Target: small ribosomal subunit protein uS8 from the PVC group, possibly a single domain of it.

Target sequence: MSLSDPIADLLTRIRNAKSARHRFVVFRPSKVKLAVIKVLQENGFVGECLVNEEKREARLFLKYANGREPVLKGLKRMSSPSARQYVGYLEIPIVYGGMGVAIVSTSKGIRDGKAARRDRLGGELLCVVW

Starting nanobody (both chains numbered sequentially): QVQLVESGGGLVQTGDSLRLSCAASGRTISSFDMGWFRQAPGKERELVAAIFGSGGITYYADFAKGRFTISRDNAKNMLYLRMSSLKPEDTAVYYCAAQRPDSYIFYQPYIDYWGQGTQVTVSS

Every structure and binding effect here is a computer prediction, not a measurement.

## Step 1

Q: Binder F52 rests on target I94 and G97, Y59 packs against I94 and hydrogen-bonds to R117, and F106 pairs backbones with I94. Is F52->E/Y59->F/F106->Y predicted to bind more strongly or weakly than the starting baseline?

A: Much more weakly, with no reliable pose. Placing a charge beside nonpolar I94 and removing Y59's hydroxyl may both hurt.

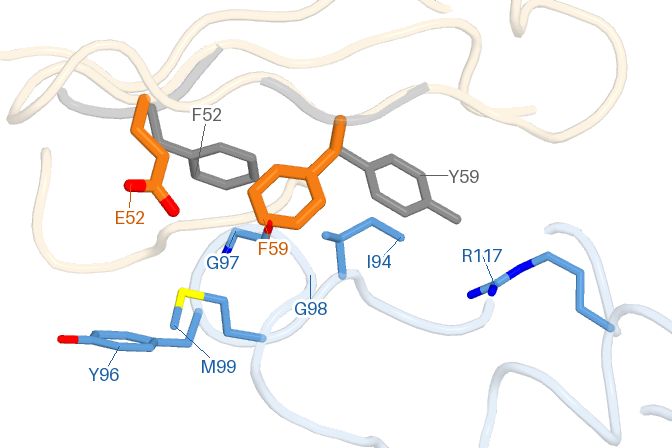
Y59->F and F52->E on the baseline's pose near target I94, G97 and R117, with old side chains gray, new ones orange and target residues blue. Here and below, any dashes link polar atoms that lie close in one sampled model; the description keeps to bonds found in a majority of the models.

## Step 2

Q: Besides F52, the binder's CDR3 residue Y107 lies against the target, touching M78, V87, P93 and L125 and hydrogen-bonding to Q85. Would F52->I/Y107->M be expected to bind more weakly or strongly?

A: Much more weakly, most likely. No convincing complex forms, so this baseline may depend on one or both rings.

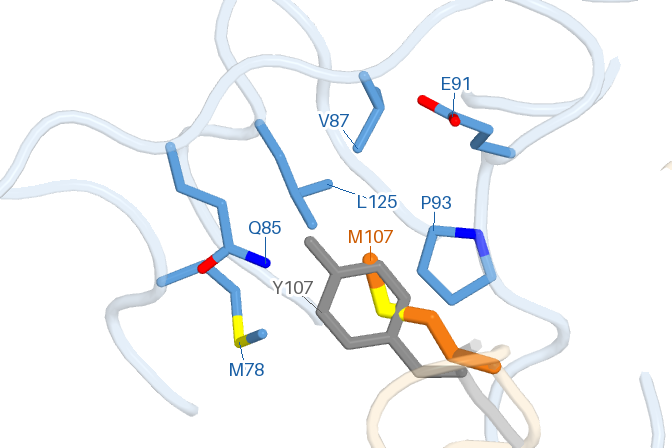
Y107->M near target M78, Q85, V87 and P93.

## Step 3

Q: In CDR3, binder Y104 pairs backbones with target Y96 and leans on W130, while P109 makes no lasting contact. Does Y104->I/P109->R destabilize the modelled association?

A: No, it becomes far more stable, and this is the new baseline. I104 keeps both contacts and adds packing against Y96. R109 hydrogen-bonds to target Y86's backbone and forms a salt bridge with E91. Binder E44 no longer crowds like-charged E91, although Y107 loses target M78 and Q85. Better charge pairing and nonpolar fit could both contribute.

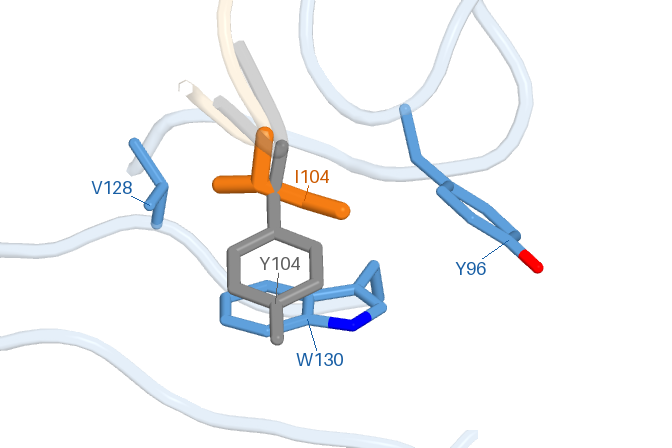
Y104->I near target Y96, V128 and W130.

## Step 4

Q: Binder I104 contacts target Y96 and W130, and R109 holds Y86 and E91. Is I104->F/R109->F a stronger or weaker predicted binder?

A: Far weaker, without a trustworthy pose. Phenylalanine cannot supply arginine's salt bridge or side-chain hydrogen bond, which may explain the drop.

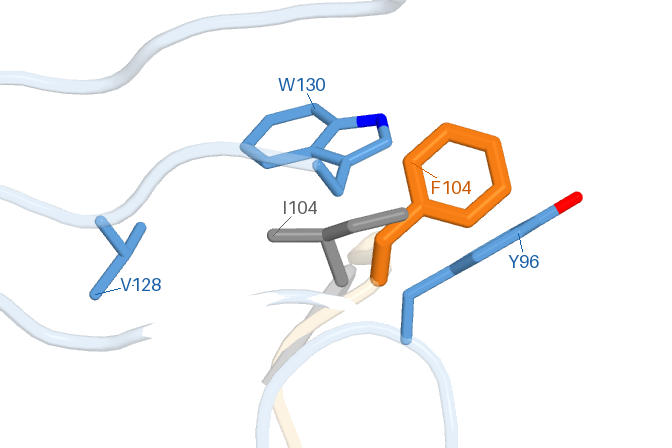
I104->F near target Y96, V128 and W130.

## Step 5

Q: Binder Y59 and F106 both meet target I94, and Y59 also reaches R117. Would Y59->I/F106->V weaken or strengthen predicted binding?

A: It weakens greatly, and the binder's placement is uncertain. Valine can still make backbone bonds, so the loss probably reflects one or both missing aromatic side chains.

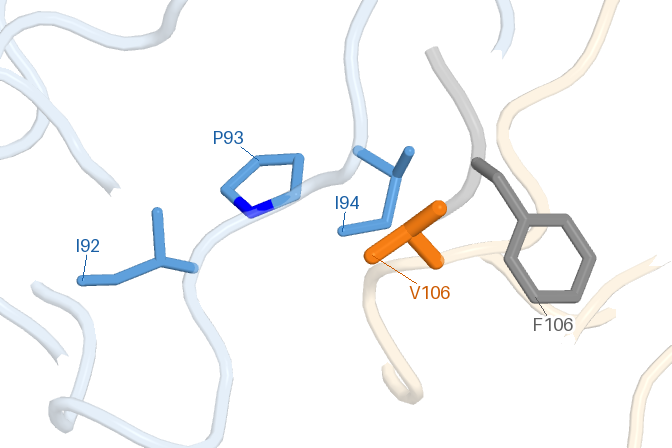
F106->V on the baseline's pose near target I92, P93 and I94.

## Step 6

Q: Binder I105 covers target M78, P93, V95 and V128, F106 bonds to I94's backbone, and Y107 touches V87 and P93. Does I105->S/F106->Q/Y107->R make the computed complex less stable?

A: Yes, much less, with no dependable pose. Three polar side chains probably suit this hydrophobic surface poorly.

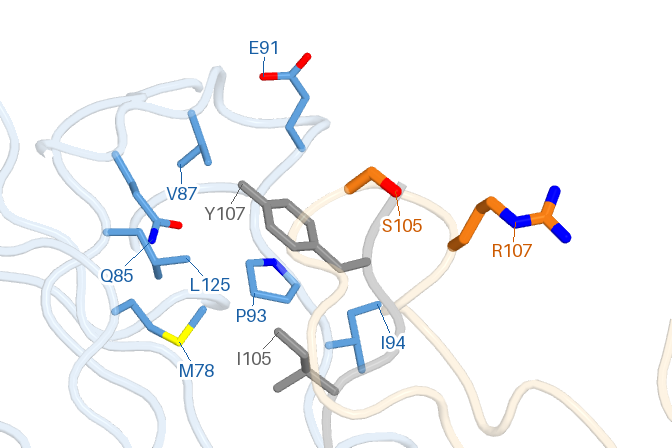
Y107->R and I105->S near target M78, V87, P93 and L125.

## Step 7

Q: Binder Y59 contacts target I94 and R117, and I104 sits against Y96 and W130. Is Y59->R/I104->V predicted to be stronger or weaker?

A: Far weaker, and no clear binding mode emerges. Arginine could repel target R117, while valine offers less packing surface.

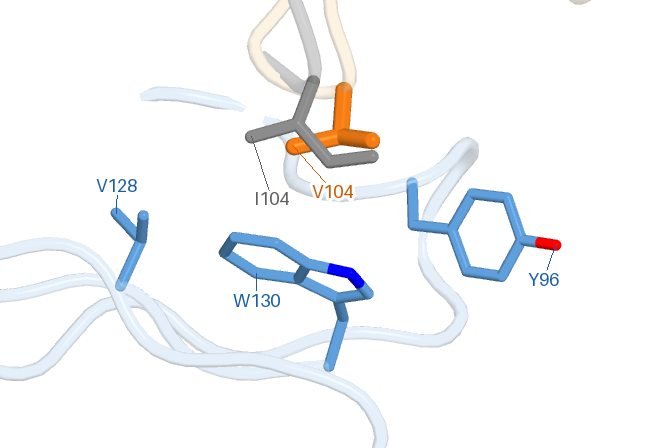
I104->V near target Y96, V128 and W130.

## Step 8

Q: Binder F52 lies on target I94 and G97, and Y110 only grazes M78. Would F52->Y/Y110->H be expected to bind more weakly or strongly?

A: Probably neither; it is roughly equal, and the baseline stays. Y52 trades I94 packing for a hydrogen bond to G97's backbone, and H110 has no persistent contact. Binder Y59 gains target G98, Y107 gains L125, and I105 loses V95. These shifts may cancel.

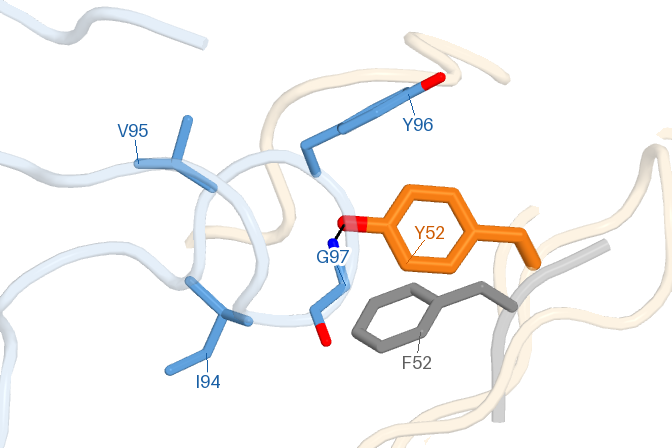
F52->Y near target I94, Y96 and G97.

## Step 9

Q: Binder F52 touches target I94 and G97, I104 touches Y96 and W130, and I105 touches M78, P93, V95 and V128. Does F52->S/I104->Y/I105->W destabilize the predicted association?

A: Yes, severely, leaving no credible pose. Serine gives up nonpolar surface, and two large rings may crowd CDR3 against the target.

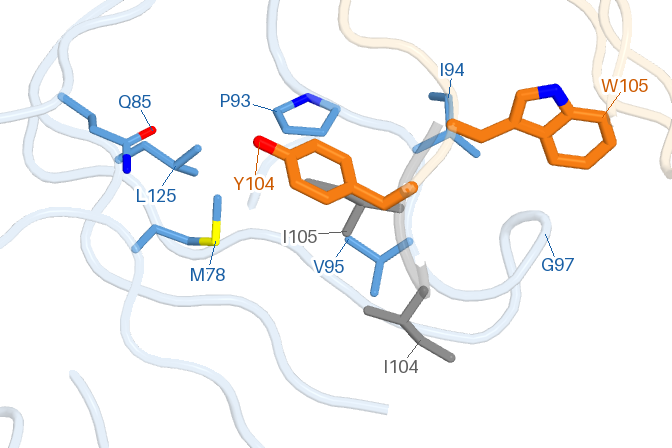
I104->Y and I105->W on the baseline's pose near target M78, P93 and V95.

## Step 10

Q: Binder F52 still meets target I94 and G97, while Y107 packs against V87 and P93. With I104 and R109 present, is F52->I/Y107->M a stronger or weaker predicted binder?

A: Stronger, and it becomes the baseline. I52 keeps target I94, and M107 keeps P93. Binder F106 adds packing on I94, while I105 leaves P93 and V95. The contacts do not clearly explain the gain. The same pair did badly in step 2, so its effect depends on the background; perhaps R109 now provides anchoring that Y107 once did.

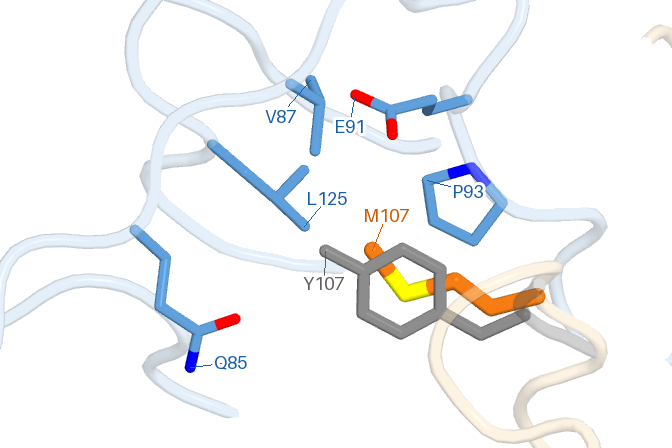
Y107->M near target V87, P93 and L125.

## Step 11

Q: Binder Y59 rests on target I94, I105 on M78 and V128, and M107 on P93. Would Y59->L/I105->P/M107->Q weaken or strengthen modelled binding?

A: It weakens sharply, with the pose unresolved. Proline may distort the stretch that pairs with the target's backbone, and glutamine is a polar partner for P93.

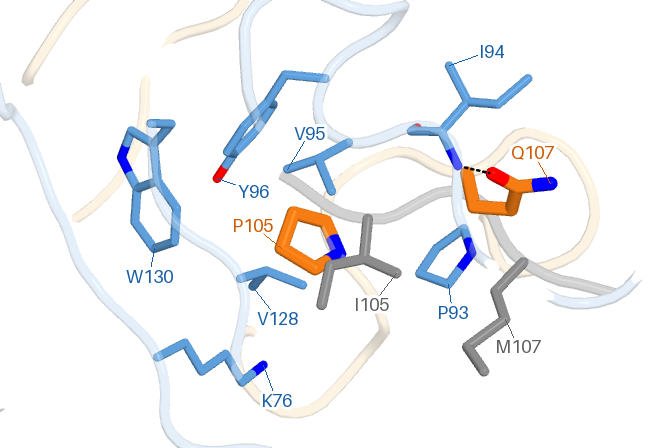
I105->P and M107->Q near target P93, I94, V95 and V128.

## Step 12

Q: Binder I104 packs against target Y96 and W130, and Q108 brushes E91. Does I104->L/Q108->M make the predicted association less stable?

A: Yes, it becomes less stable. L104 keeps the backbone bond and W130 contact but stops packing on Y96, and M108 merely skims target L90. Isoleucine's branching may fit better, though the change at 108 could also matter.

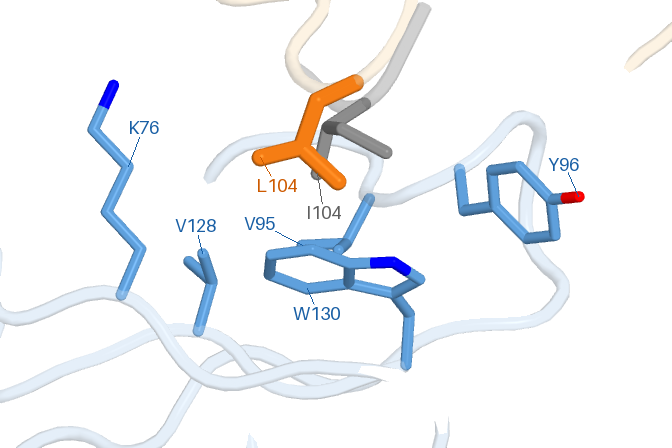
I104->L near target Y96, V128 and W130.

## Step 13

Q: Binder Y59 touches target I94, and R109 engages E91 and Y86's backbone. Is Y59->E/R109->K expected to be stronger or weaker?

A: Far weaker. K109 hydrogen-bonds to target Q85 but loses both of arginine's partners, suggesting that positive charge alone is insufficient. E59 lies against target I94 and G98, where its charge may be costly. Binder I52 gains target G97 and I105 gains P93, without making up the loss.

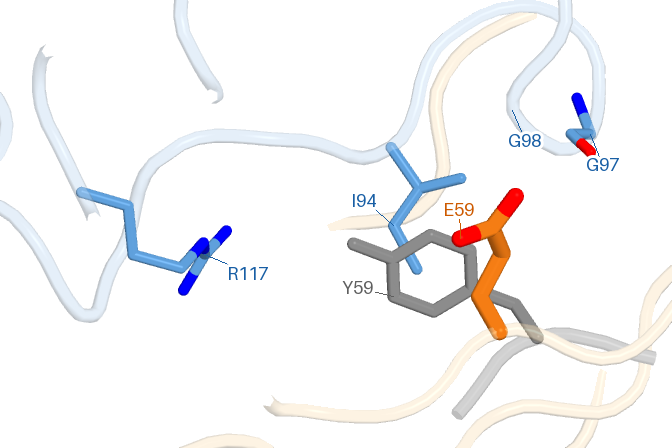
Y59->E near target I94, G98 and R117.

## Step 14

Q: Binder Y59 sits on target I94, and I105 on M78 and V128. Would Y59->D/I105->V be predicted to bind more weakly or strongly?

A: Much more weakly, most likely. D59 still meets I94, while V105 keeps V128 and swaps M78 for P93. A carboxylate against a hydrophobic side chain and valine's shorter reach are both plausible causes.

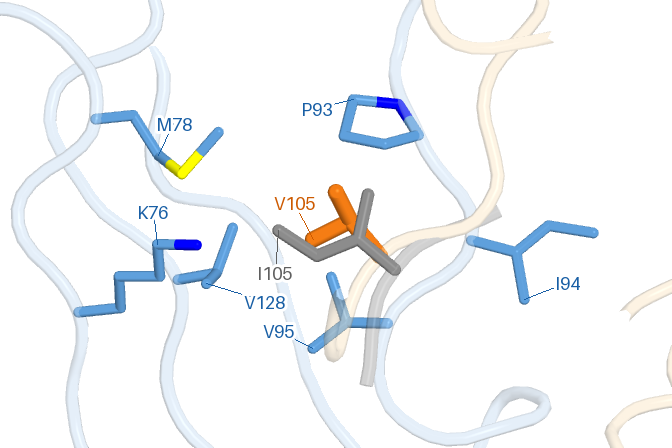
I105->V near target M78, P93 and V128.

## Step 15

Q: Binder I104 contacts target Y96 and W130, and I105 contacts M78 and V128. Does I104->V/I105->Y destabilize the modelled complex?

A: Yes, greatly. V104 retains isoleucine's contacts, Y105 leaves V128 and spreads over target K76, M78, P93 and V95, and binder Y110 hydrogen-bonds to target Q85. The contacts do not explain the drop; touching more residues need not mean fitting better.

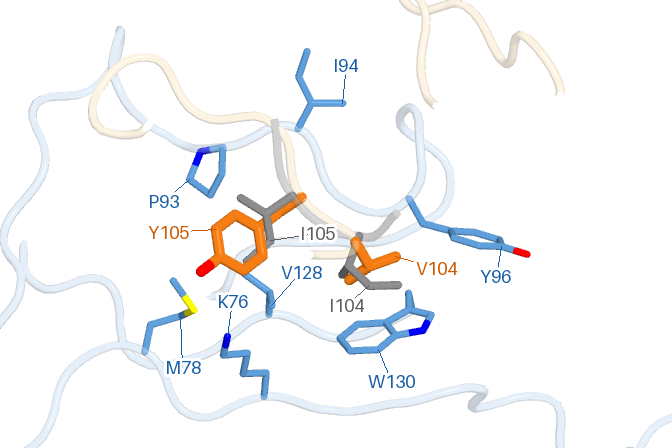
I105->Y and I104->V near target K76, M78, Y96 and W130.

## Step 16

Q: In CDR2, binder I57 lightly touches target G97, and Y59 packs against I94. Is I57->V/Y59->F a stronger or weaker predicted binder?

A: Far weaker. Both contacts persist, so they offer no explanation. Every variant replacing Y59 fares poorly, which suggests tyrosine matters, but each also carries another change.

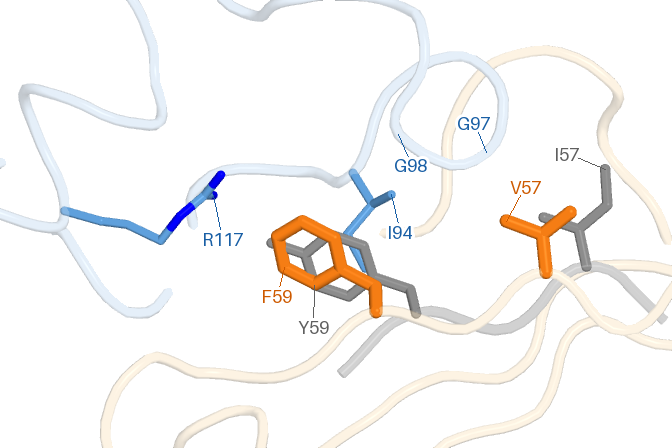
Y59->F and I57->V near target I94, G97 and R117.

## Step 17

Q: Binder R100 has no stable target contact, S103 grazes target Y96, and Q108 brushes E91. Would R100->A/S103->P/Q108->R weaken or strengthen predicted binding?

A: It strengthens, and all three changes are kept. R108 packs against E91 and joins R109 in salt-bridging it. A100 remains out of contact, P103 still only grazes Y96, and binder I105 loses target V128. The added salt bridge is the likeliest reason, though proline may also stiffen the loop.

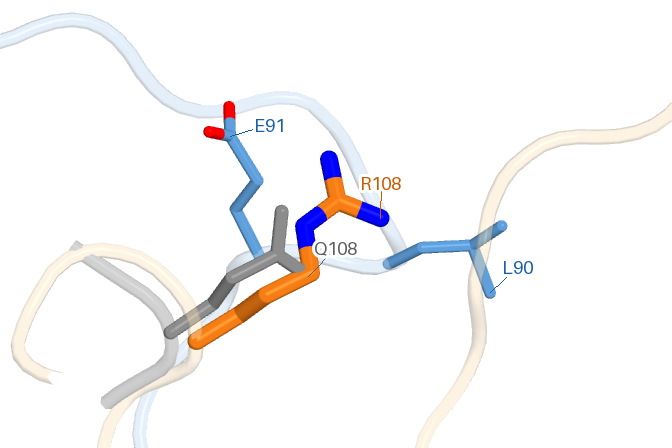
Q108->R near target L90 and E91.

## What the target wants

The best design combines steps 3, 10 and 17 and is predicted to bind far better than the start, with a confidently modelled interface.

Final sequence: QVQLVESGGGLVQTGDSLRLSCAASGRTISSFDMGWFRQAPGKERELVAAIIGSGGITYYADFAKGRFTISRDNAKNMLYLRMSSLKPEDTAVYYCAAQAPDPIIFMRRYIDYWGQGTQVTVSS

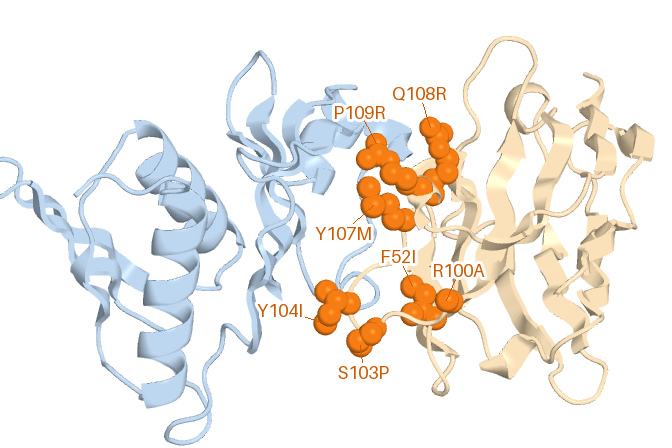
The whole final complex, with the target pale blue, the binder pale orange and side chains that differ from the start as orange spheres.

The predictions favor a CDR3 that pairs backbones with target Y96 and I94 through binder positions 104 and 106, surrounded by nonpolar side chains: isoleucine at 104 against Y96 and W130, isoleucine at 105 against M78, phenylalanine at 106 against I94, and methionine at 107 against P93. They favor arginines at 108 and 109 beside target E91, with R109 also reaching Y86's backbone. Outside CDR3, binder Y59 and L47 cover target I94, and E46 rests on L90.

They disfavor replacing Y59 or R109, making 105–107 polar, and putting large rings at 104 or 105. Even close substitutes for the two isoleucines appear only in weaker predicted binders. Because every step combines changes, these preferences are inferences, and a pair that hurts on one baseline can help on another.